The target is a ubiquitin-like domain-containing protein from Rhabditina, possibly a single domain of it.

Target sequence: MDLNVIVYNKTRKLAGHSFKVAAPQAVTVAELKKLIEKTAGVPHALQCICYGSEQLEDSIRLEEIGVRSGYTIYSTPTLVEIPNLPNL

Starting minibinder sequence: SSSSKFSKKEIKKIKKILKKIAKKILKKIFKKLPPKEIDELVDNVVDDVVENELKQLKEEKSFAEVVKEELQTVLIIAINTLAYEAANQ

In silico complex, binder last:
């Protein structure tokens, strides 16, 4: 599957870095992080993968949650879990 | 890709609402970060999220449901990015 990826990993530019990733159909989040590292140079261990309103665990297969070719996935820093995200 | 279920005018309104709410929340959380940096990141994240999420396969959702869900996505991305920035002062 071909994914649109937007990486937010440095605040110097304060804009996302967009590119496409060709991934296996059965790609896991862990595997996607490694593909993103290969393309964008962000260490996979420092990535949080976000899809929709969810942060995805490494063991998740993207196809199982309904991700298809042409979908957009976000990569953000994974520094510390935020315990008190405001509830709206 | 398919066209959005919302009009161009509605999409602009969704972006405006999201930017206003997210900036207010994040400035309260990240009081030591420059307000202009929070504003700029929020503007970029909202534009990216709204543009990409509303262009995907269509789904029947109300205006209010979309605002709520997109706000959660915007906040997750922006908080993770700003928390990293704050930790690396």
């Amino acid at each position: 599957m071909d994914l649109n990826v937007i990486v937010y990993n440095k605040t110097r530019k304060l804009a996302g870095h967009s590119f496409k990733v060709a991934a296996p159909q059965a790609v896991t989040v862990a595997e996607l992080k490694k593909l993103i590292e290969k393309t964008a140079g962000v260490p996979h261990a420092l990535q949080c993968i976000c899809y929709g309103s969810e942060q995805l665990e490494d063991s998740i297969r993207l196809e199982e949650i309904g991700v298809r070719s042409g979908y957009t996935i976000y990569s953000t820093p994974t520094l510390v879990e935020i315990p008190n995200l405001p509830n709206l | 890709s398919s066209s959005s279920k919302f009009s161009k005018k509605e999409i602009k309104k969704i972006k405006k609402i999201l930017k206003k709410i997210a900036k207010k929340i994040l400035k309260k959380i990240f009081k030591k970060l420059p307000p202009k940096e929070i504003d700029e990141l929020v503007d970029n994240v909202v534009d990216d999220v709204v543009e990409n999420e509303l262009k995907q396969l269509k789904e029947e959702k109300s205006f209010a449901e979309v605002v709520k869900e997109e706000l959660q996505t915007v906040l997750i991305i922006a908080i993770n990015t700003l928390a990293y920035e704050a930790a690396n002062q």

All structures and effects on binding described here are computed predictions, not measurements.

Against the starting design, our first incumbent, p.Val49Trp is predicted to lose heavily on binding. Val49, in the binder's second helix, packs against Tyr74 on a target strand. With tryptophan there, the variant cannot be placed reliably on the target, so there are no new contacts to read. A reasonable inference is that a spot suited to compact valine has no room for an indole ring. Valine stays.

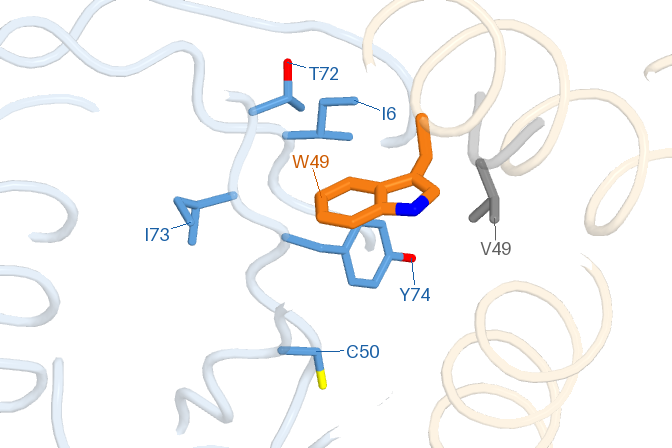
The p.Val49Trp replacement near target Ile6, Thr72 and Tyr74, with the old side chain gray, the new one orange and target residues blue. Only one of the repeated predictions is pictured each time, with dashes for its possible hydrogen bonds; the description keeps to bonds found in a majority of the models.

The binder with p.Lys68Tyr is expected to bind about as avidly as the incumbent. Neither lysine nor tyrosine at this third-helix position keeps a lasting contact with the target, which probably explains the indifference. Elsewhere, binder Asp48 picks up packing against target Tyr8, and binder Gln72 against target Ser53, without evident benefit. The replacement is not kept.

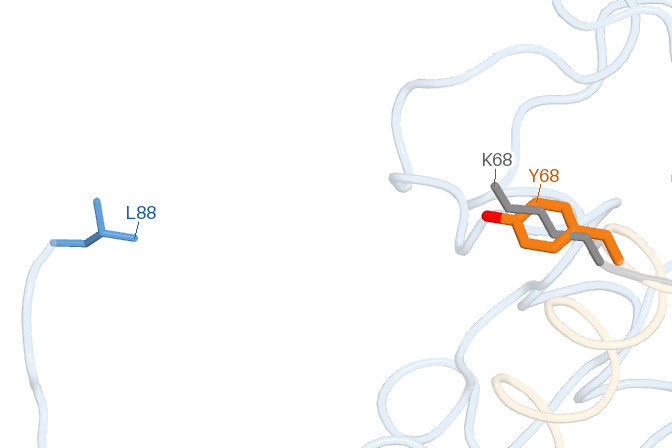
The p.Lys68Tyr replacement, shown with target Leu88.

The interaction made by the p.Ile77Leu/p.Tyr84Ala variant gains predicted strength over the incumbent. Both positions lie in the third helix. Ile77 rests on the target's Tyr8, Tyr74 and Thr76; leucine keeps the latter two and trades Tyr8 for Cys50. Ala84 still meets target Pro77, as the much larger tyrosine did, while binder Asp48 and Thr81 now pack against target Tyr8. The helix may settle better with leucine's different branching, with less bulk at 84, or with both, but we cannot divide the credit. This variant becomes the incumbent.

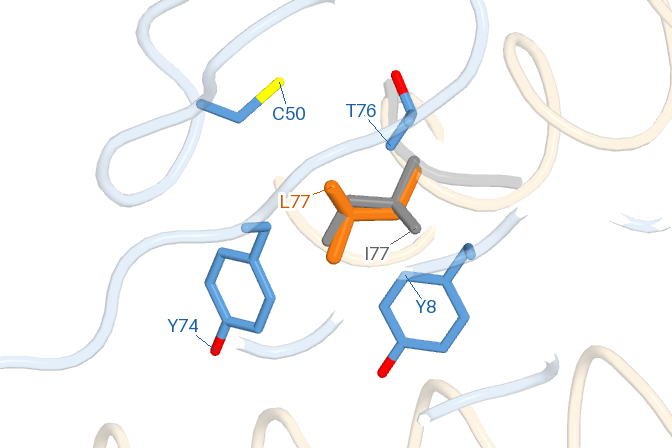
The p.Ile77Leu replacement among target Tyr8, Cys50, Tyr74 and Thr76.

The pair p.Val49Glu/p.Gln72Asn is predicted to be very unfavorable for binding. In the incumbent, Val49 lies against target Tyr74, and Gln72, in the third helix, only grazes target Ser53. The variant has no dependable bound arrangement. Suspicion falls on the glutamate, since burying a carboxylate against an aromatic ring means giving up water with little in return, although the two replacements are not separated. Both are dropped.

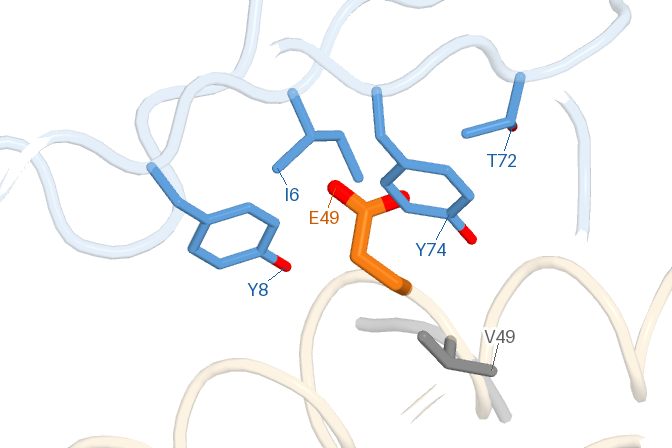
The p.Val49Glu replacement laid onto the incumbent's pose, with target Ile6, Tyr8, Thr72 and Tyr74.

After p.Val45Ile, the modelled binder holds the target about as tightly as the incumbent does. Position 45 sits a turn before 49 in the second helix, and both side chains pack against target Tyr8. Isoleucine keeps valine's nonpolar, beta-branched character, and its extra carbon seems to be accommodated without reward. Valine remains.

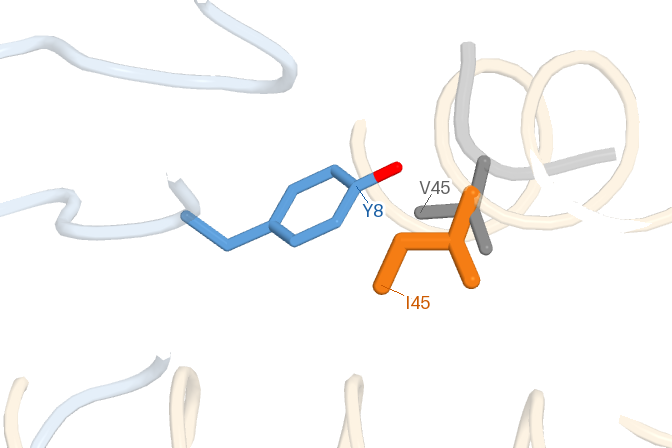
The p.Val45Ile replacement beside target Tyr8.

Relative to the incumbent, p.Ala84Val yields an equivalent predicted binder. Valine touches target Pro77 just as alanine does and finds no new partner. Either small nonpolar side chain appears sufficient at this end of the third helix, and alanine is retained.

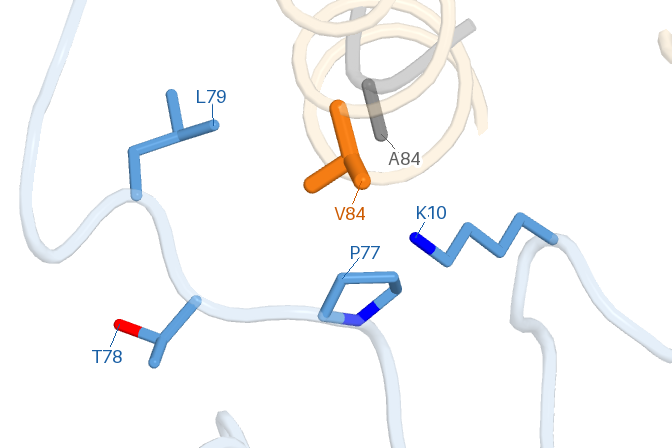
The p.Ala84Val replacement near target Lys10, Pro77, Thr78 and Leu79.

Against the incumbent, p.Asp48Lys is predicted to tie on binding. Asp48, in the second helix, packs against the target's Ile6 and Tyr8 and hydrogen-bonds to that tyrosine. Lysine keeps Ile6 and reaches target Gly16, but gives up Tyr8. Other binder residues may compensate: Asn44 now hydrogen-bonds to Tyr8, Leu41 packs against it, and Glu37 forms a salt bridge with target Lys10. A negative charge at 48 thus seems dispensable, but the incumbent stands.

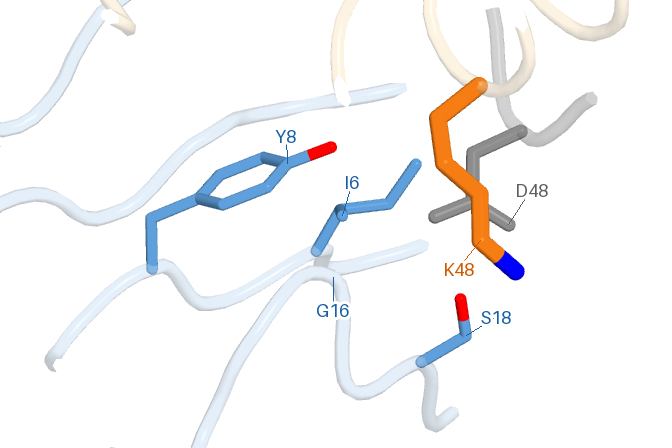
The p.Asp48Lys replacement with target Ile6, Tyr8, Gly16 and Ser18.

The binder with p.Leu41Ile/p.Val49Leu is expected to bind far less avidly than the incumbent. In the second helix, Leu41 only brushes target Tyr8, and isoleucine there has no stable partner. Leu49 still lies against target Tyr74, but binder Leu77 loses its packing on target Thr76. Perhaps the longer side chain at 49 props the binder away from the target, which would agree with the tryptophan result, though the change at 41 may contribute. Neither is carried forward.

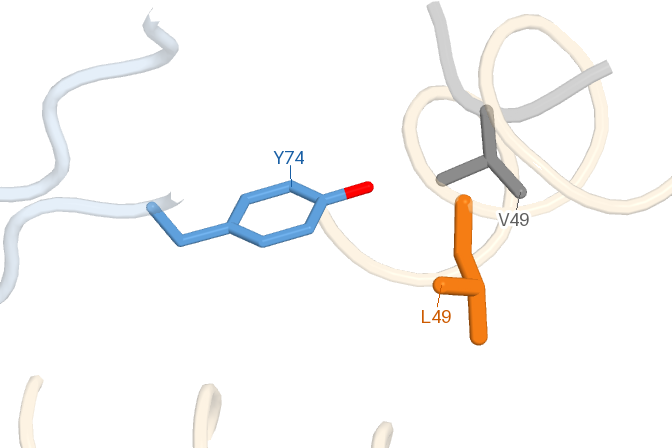
The p.Val49Leu replacement beside target Tyr74.

The interaction made by the p.Val45Glu variant loses a great deal of predicted strength against the incumbent. Valine's packing on target Tyr8 gives way to a complex with no trustworthy placement of the binder. Because isoleucine is tolerated here, the likely problem is a charge in a spot that needs nonpolar contact with the ring. The variant is discarded.

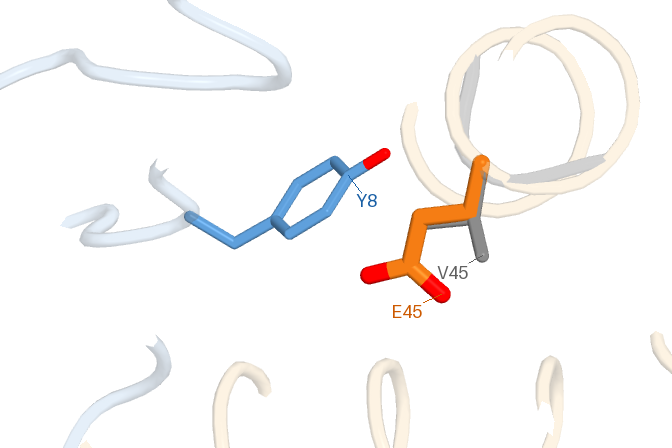
The p.Val45Glu replacement laid onto the incumbent's pose, beside target Tyr8.

The replacement p.Glu37Ile is predicted to be favorable for binding. In the incumbent, Glu37, early in the second helix, has no consistent target partner. Isoleucine packs against Leu14 in a target loop, and binder Glu40 gains contact with the same leucine. Covering that nonpolar side chain with another plausibly accounts for the gain. This variant is the new incumbent.

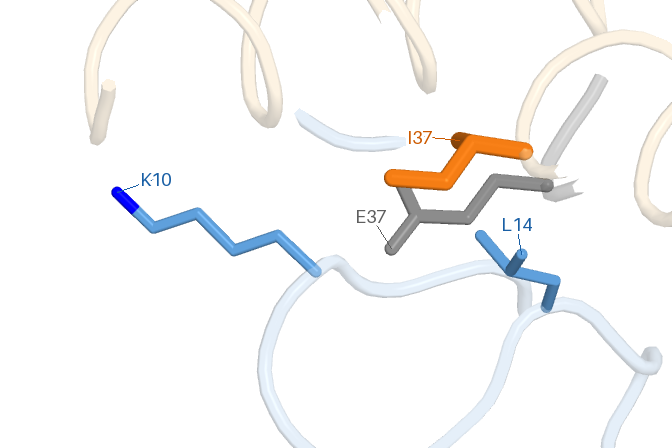
The p.Glu37Ile replacement near target Lys10 and Leu14.

After p.Glu53Gln/p.Gln56Gly, the modelled binder holds the target more loosely than the incumbent does. Late in the second helix, Glu53 both packs against and hydrogen-bonds to target Tyr74; glutamine preserves only the bond. Gln56 hydrogen-bonds to the backbone of target Gly70, which glycine, lacking a side chain, does not do. Binder Thr73 gains a bond to the backbone of target Gly52, but binder Asn80 loses one to target Gln55. The lost contacts, or glycine's tendency to loosen helices, could explain the decline. The pair is dropped.

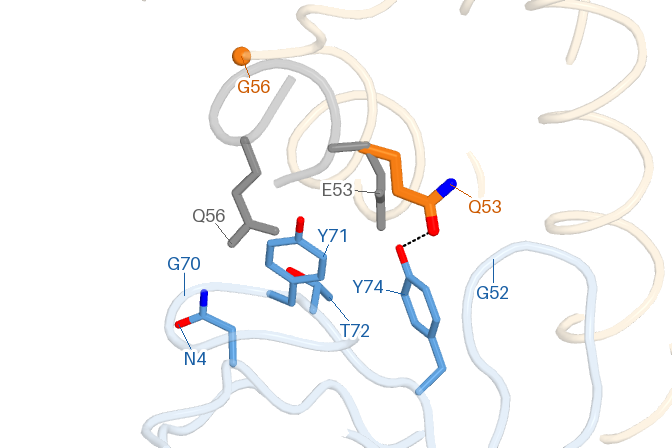
The p.Glu53Gln/p.Gln56Gly replacements, with target Gly70, Tyr71, Thr72 and Tyr74.

Relative to the incumbent, p.Lys58Glu leaves predicted binding essentially unchanged. Lys58, in the loop after the second helix, makes only glancing contact with target Tyr71. Glutamate hydrogen-bonds to that tyrosine and forms a salt bridge with target Arg68. These look attractive, but polar pairs on a flexible loop often do little better than the water they displace. Lysine stays.

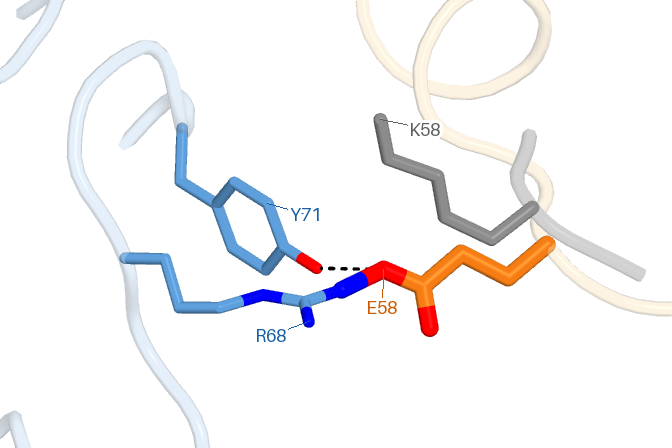
The p.Lys58Glu replacement with target Arg68 and Tyr71.

Against the incumbent, p.Ile37Val comes out level on predicted binding. Valine packs against target Leu14 as isoleucine does, suggesting that the nonpolar contact matters more than the additional carbon. Isoleucine is retained.

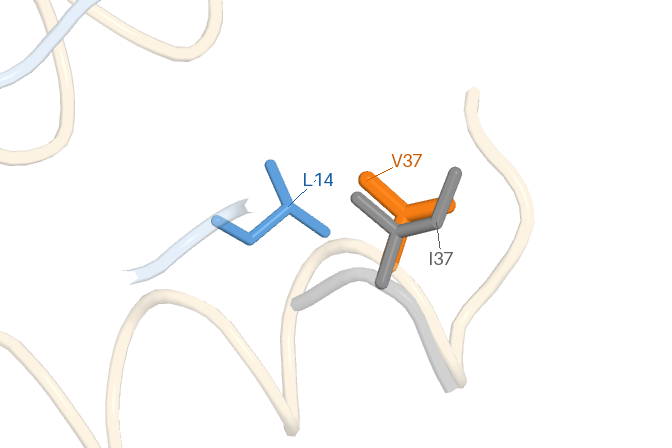
The p.Ile37Val replacement beside target Leu14.

The binder with p.Gln56Asn is expected to bind about as avidly as the incumbent. The shorter amide loses the hydrogen bond to the backbone of target Gly70 and only skims the target's Gly70, Tyr71 and Thr72. That bond therefore seems to contribute little, and its loss alone is unlikely to explain the p.Glu53Gln/p.Gln56Gly result. Glutamine remains.

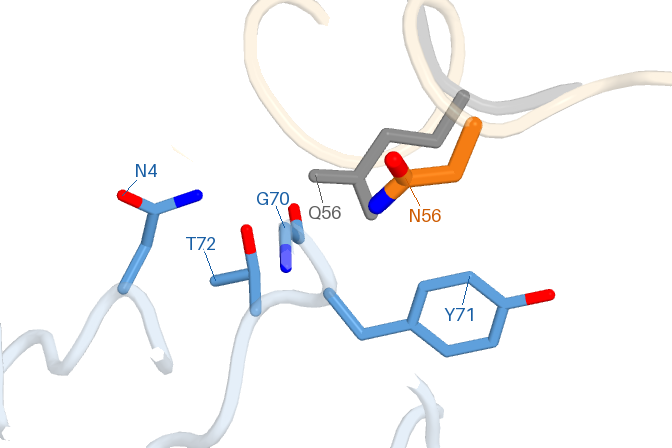
The p.Gln56Asn replacement near target Asn4, Gly70, Tyr71 and Thr72.

The interaction made by the p.Asp48Glu variant is predicted to be much weaker than the incumbent's. Glutamate keeps aspartate's packing and hydrogen bond with target Tyr8, loses target Ile6, and adds a bond to the backbone of target Gly16. Binder Leu77 gains contact with Tyr8, while binder Glu40 lets go of target Leu14 and binder Asn80 loses its bond to target Gln55. Length alone cannot be the trouble, since lysine is tolerated in an earlier design. Both aspartate and lysine touch Ile6, which may matter, but the contacts do not clearly explain so large a drop. Aspartate stays.

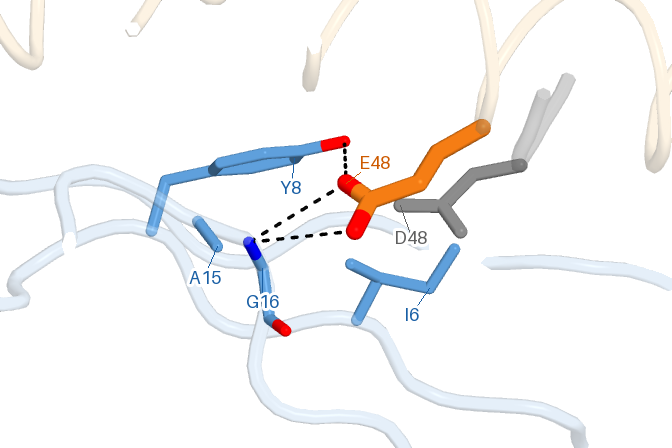
The p.Asp48Glu replacement with target Ile6, Tyr8, Ala15 and Gly16.

The pair p.Val45Thr/p.Glu53Ala is predicted to be strongly unfavorable for binding. Threonine still packs against target Tyr8, but puts a hydroxyl where valine has a methyl. Alanine gives up both the packing and the hydrogen bond that Glu53 makes with target Tyr74. Binder Gln56 and Asn80 also lose their bonds to the target's Gly70 and Gln55, respectively. Polarity at 45 and lost contact at 53 each fit earlier results, so neither can take the blame alone. Both are rejected.

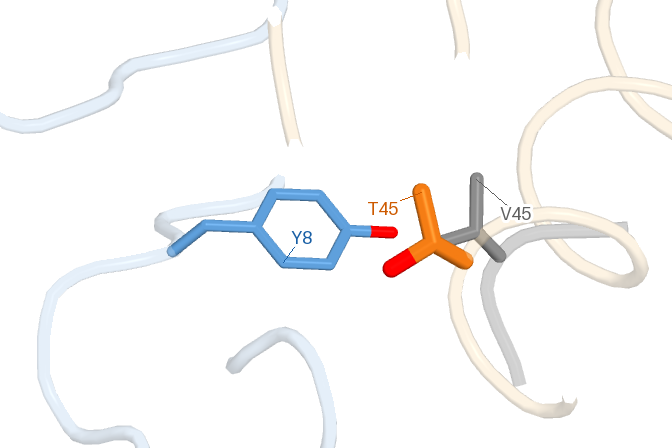
The p.Val45Thr replacement beside target Tyr8.

After p.Glu85Ile, the modelled binder holds the target more tightly than the incumbent does. Glu85, near the end of the third helix, makes no persistent target contact, whereas isoleucine packs against Lys10 in a target loop. You might expect lysine to prefer an acid, but its charge sits at the tip of a hydrocarbon chain, which probably offers isoleucine a useful nonpolar surface. This variant becomes the incumbent.

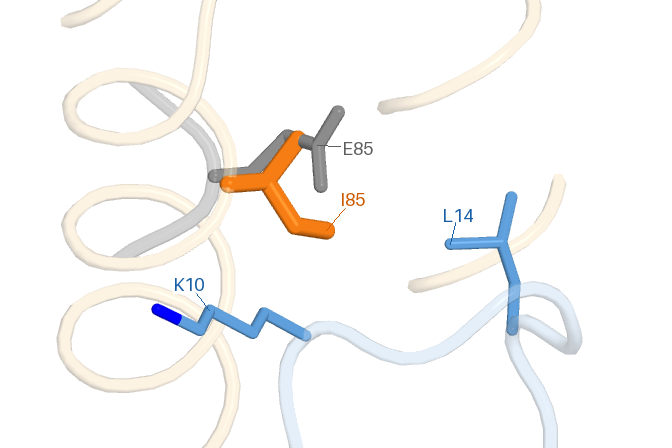
The p.Glu85Ile replacement near target Lys10 and Leu14.

Relative to the incumbent, p.Ile38Val/p.Lys58Glu gives a comparable predicted binder. Neither position 38, in the second helix, nor loop position 58 engages the target steadily, before or after. The salt bridge seen earlier for Glu58 does not recur, another reason to put little weight on it. The pair is not kept.

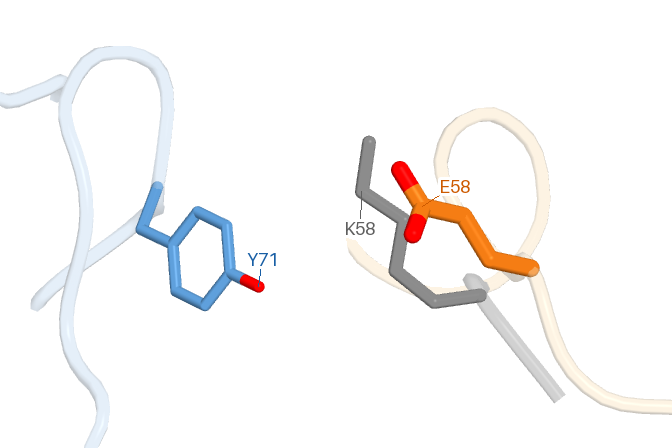
The p.Lys58Glu replacement, shown with target Tyr71.

Against the incumbent, p.Ile76Leu is predicted to tie on binding. Ile76, in the third helix, packs against the target's Ser53 and Gln55; leucine keeps both and adds the target's Cys50 and Glu54. Touching more of this largely polar surface apparently brings no net benefit, and isoleucine stays.

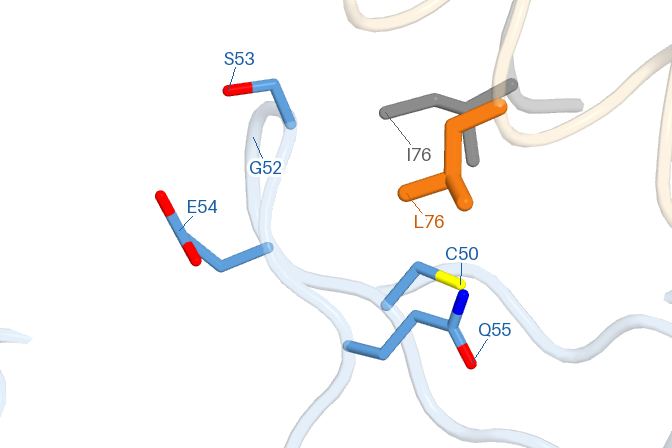
The p.Ile76Leu replacement among target Cys50, Gly52, Ser53, Glu54 and Gln55.

The best design overall carries p.Glu37Ile/p.Ile77Leu/p.Tyr84Ala/p.Glu85Ile. It is predicted to bind far better than the starting design, with a confidently modelled interface.

Final sequence: SSSSKFSKKEIKKIKKILKKIAKKILKKIFKKLPPKIIDELVDNVVDDVVENELKQLKEEKSFAEVVKEELQTVLILAINTLAAIAANQ

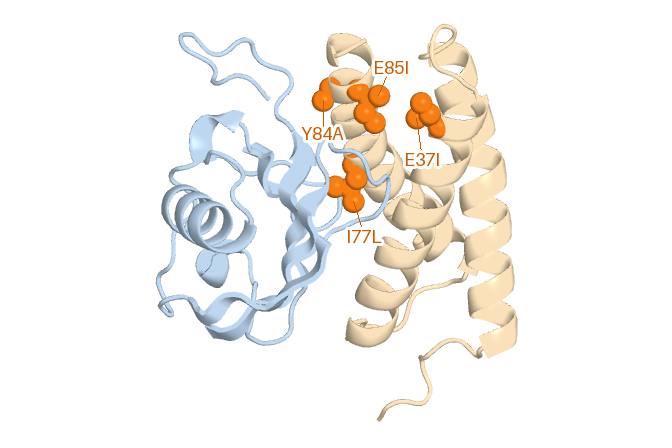
The final complex, with the target pale blue, the binder pale orange and side chains that differ from the start as orange spheres.

The predictions favor a binder that lays its second and third helices across the target's Tyr8 and Tyr74, with compact nonpolar residues at the center: valine or isoleucine at binder position 45, and valine at 49. They favor Leu77, against target Cys50, Tyr74 and Thr76, together with a small residue at 84 against target Pro77. At the edges, they reward nonpolar packing, with isoleucine or valine at 37 on target Leu14 and isoleucine at 85 on target Lys10.

Among the binder's polar residues, aspartate or lysine suits 48, and Glu53 is best left on target Tyr74, although it is never changed alone. Binder Asn44, Asn52, Thr73 and Asn80 supply further hydrogen bonds but are not varied. Binder positions 58, 68 and 76 accept the replacements tried, as does 56 when given asparagine.

The predictions disfavor tryptophan at 49 and glutamate at 45 or 48. On the weaker evidence of paired replacements, they also argue against leucine or glutamate at 49, threonine at 45, glutamine or alanine at 53, and glycine at 56.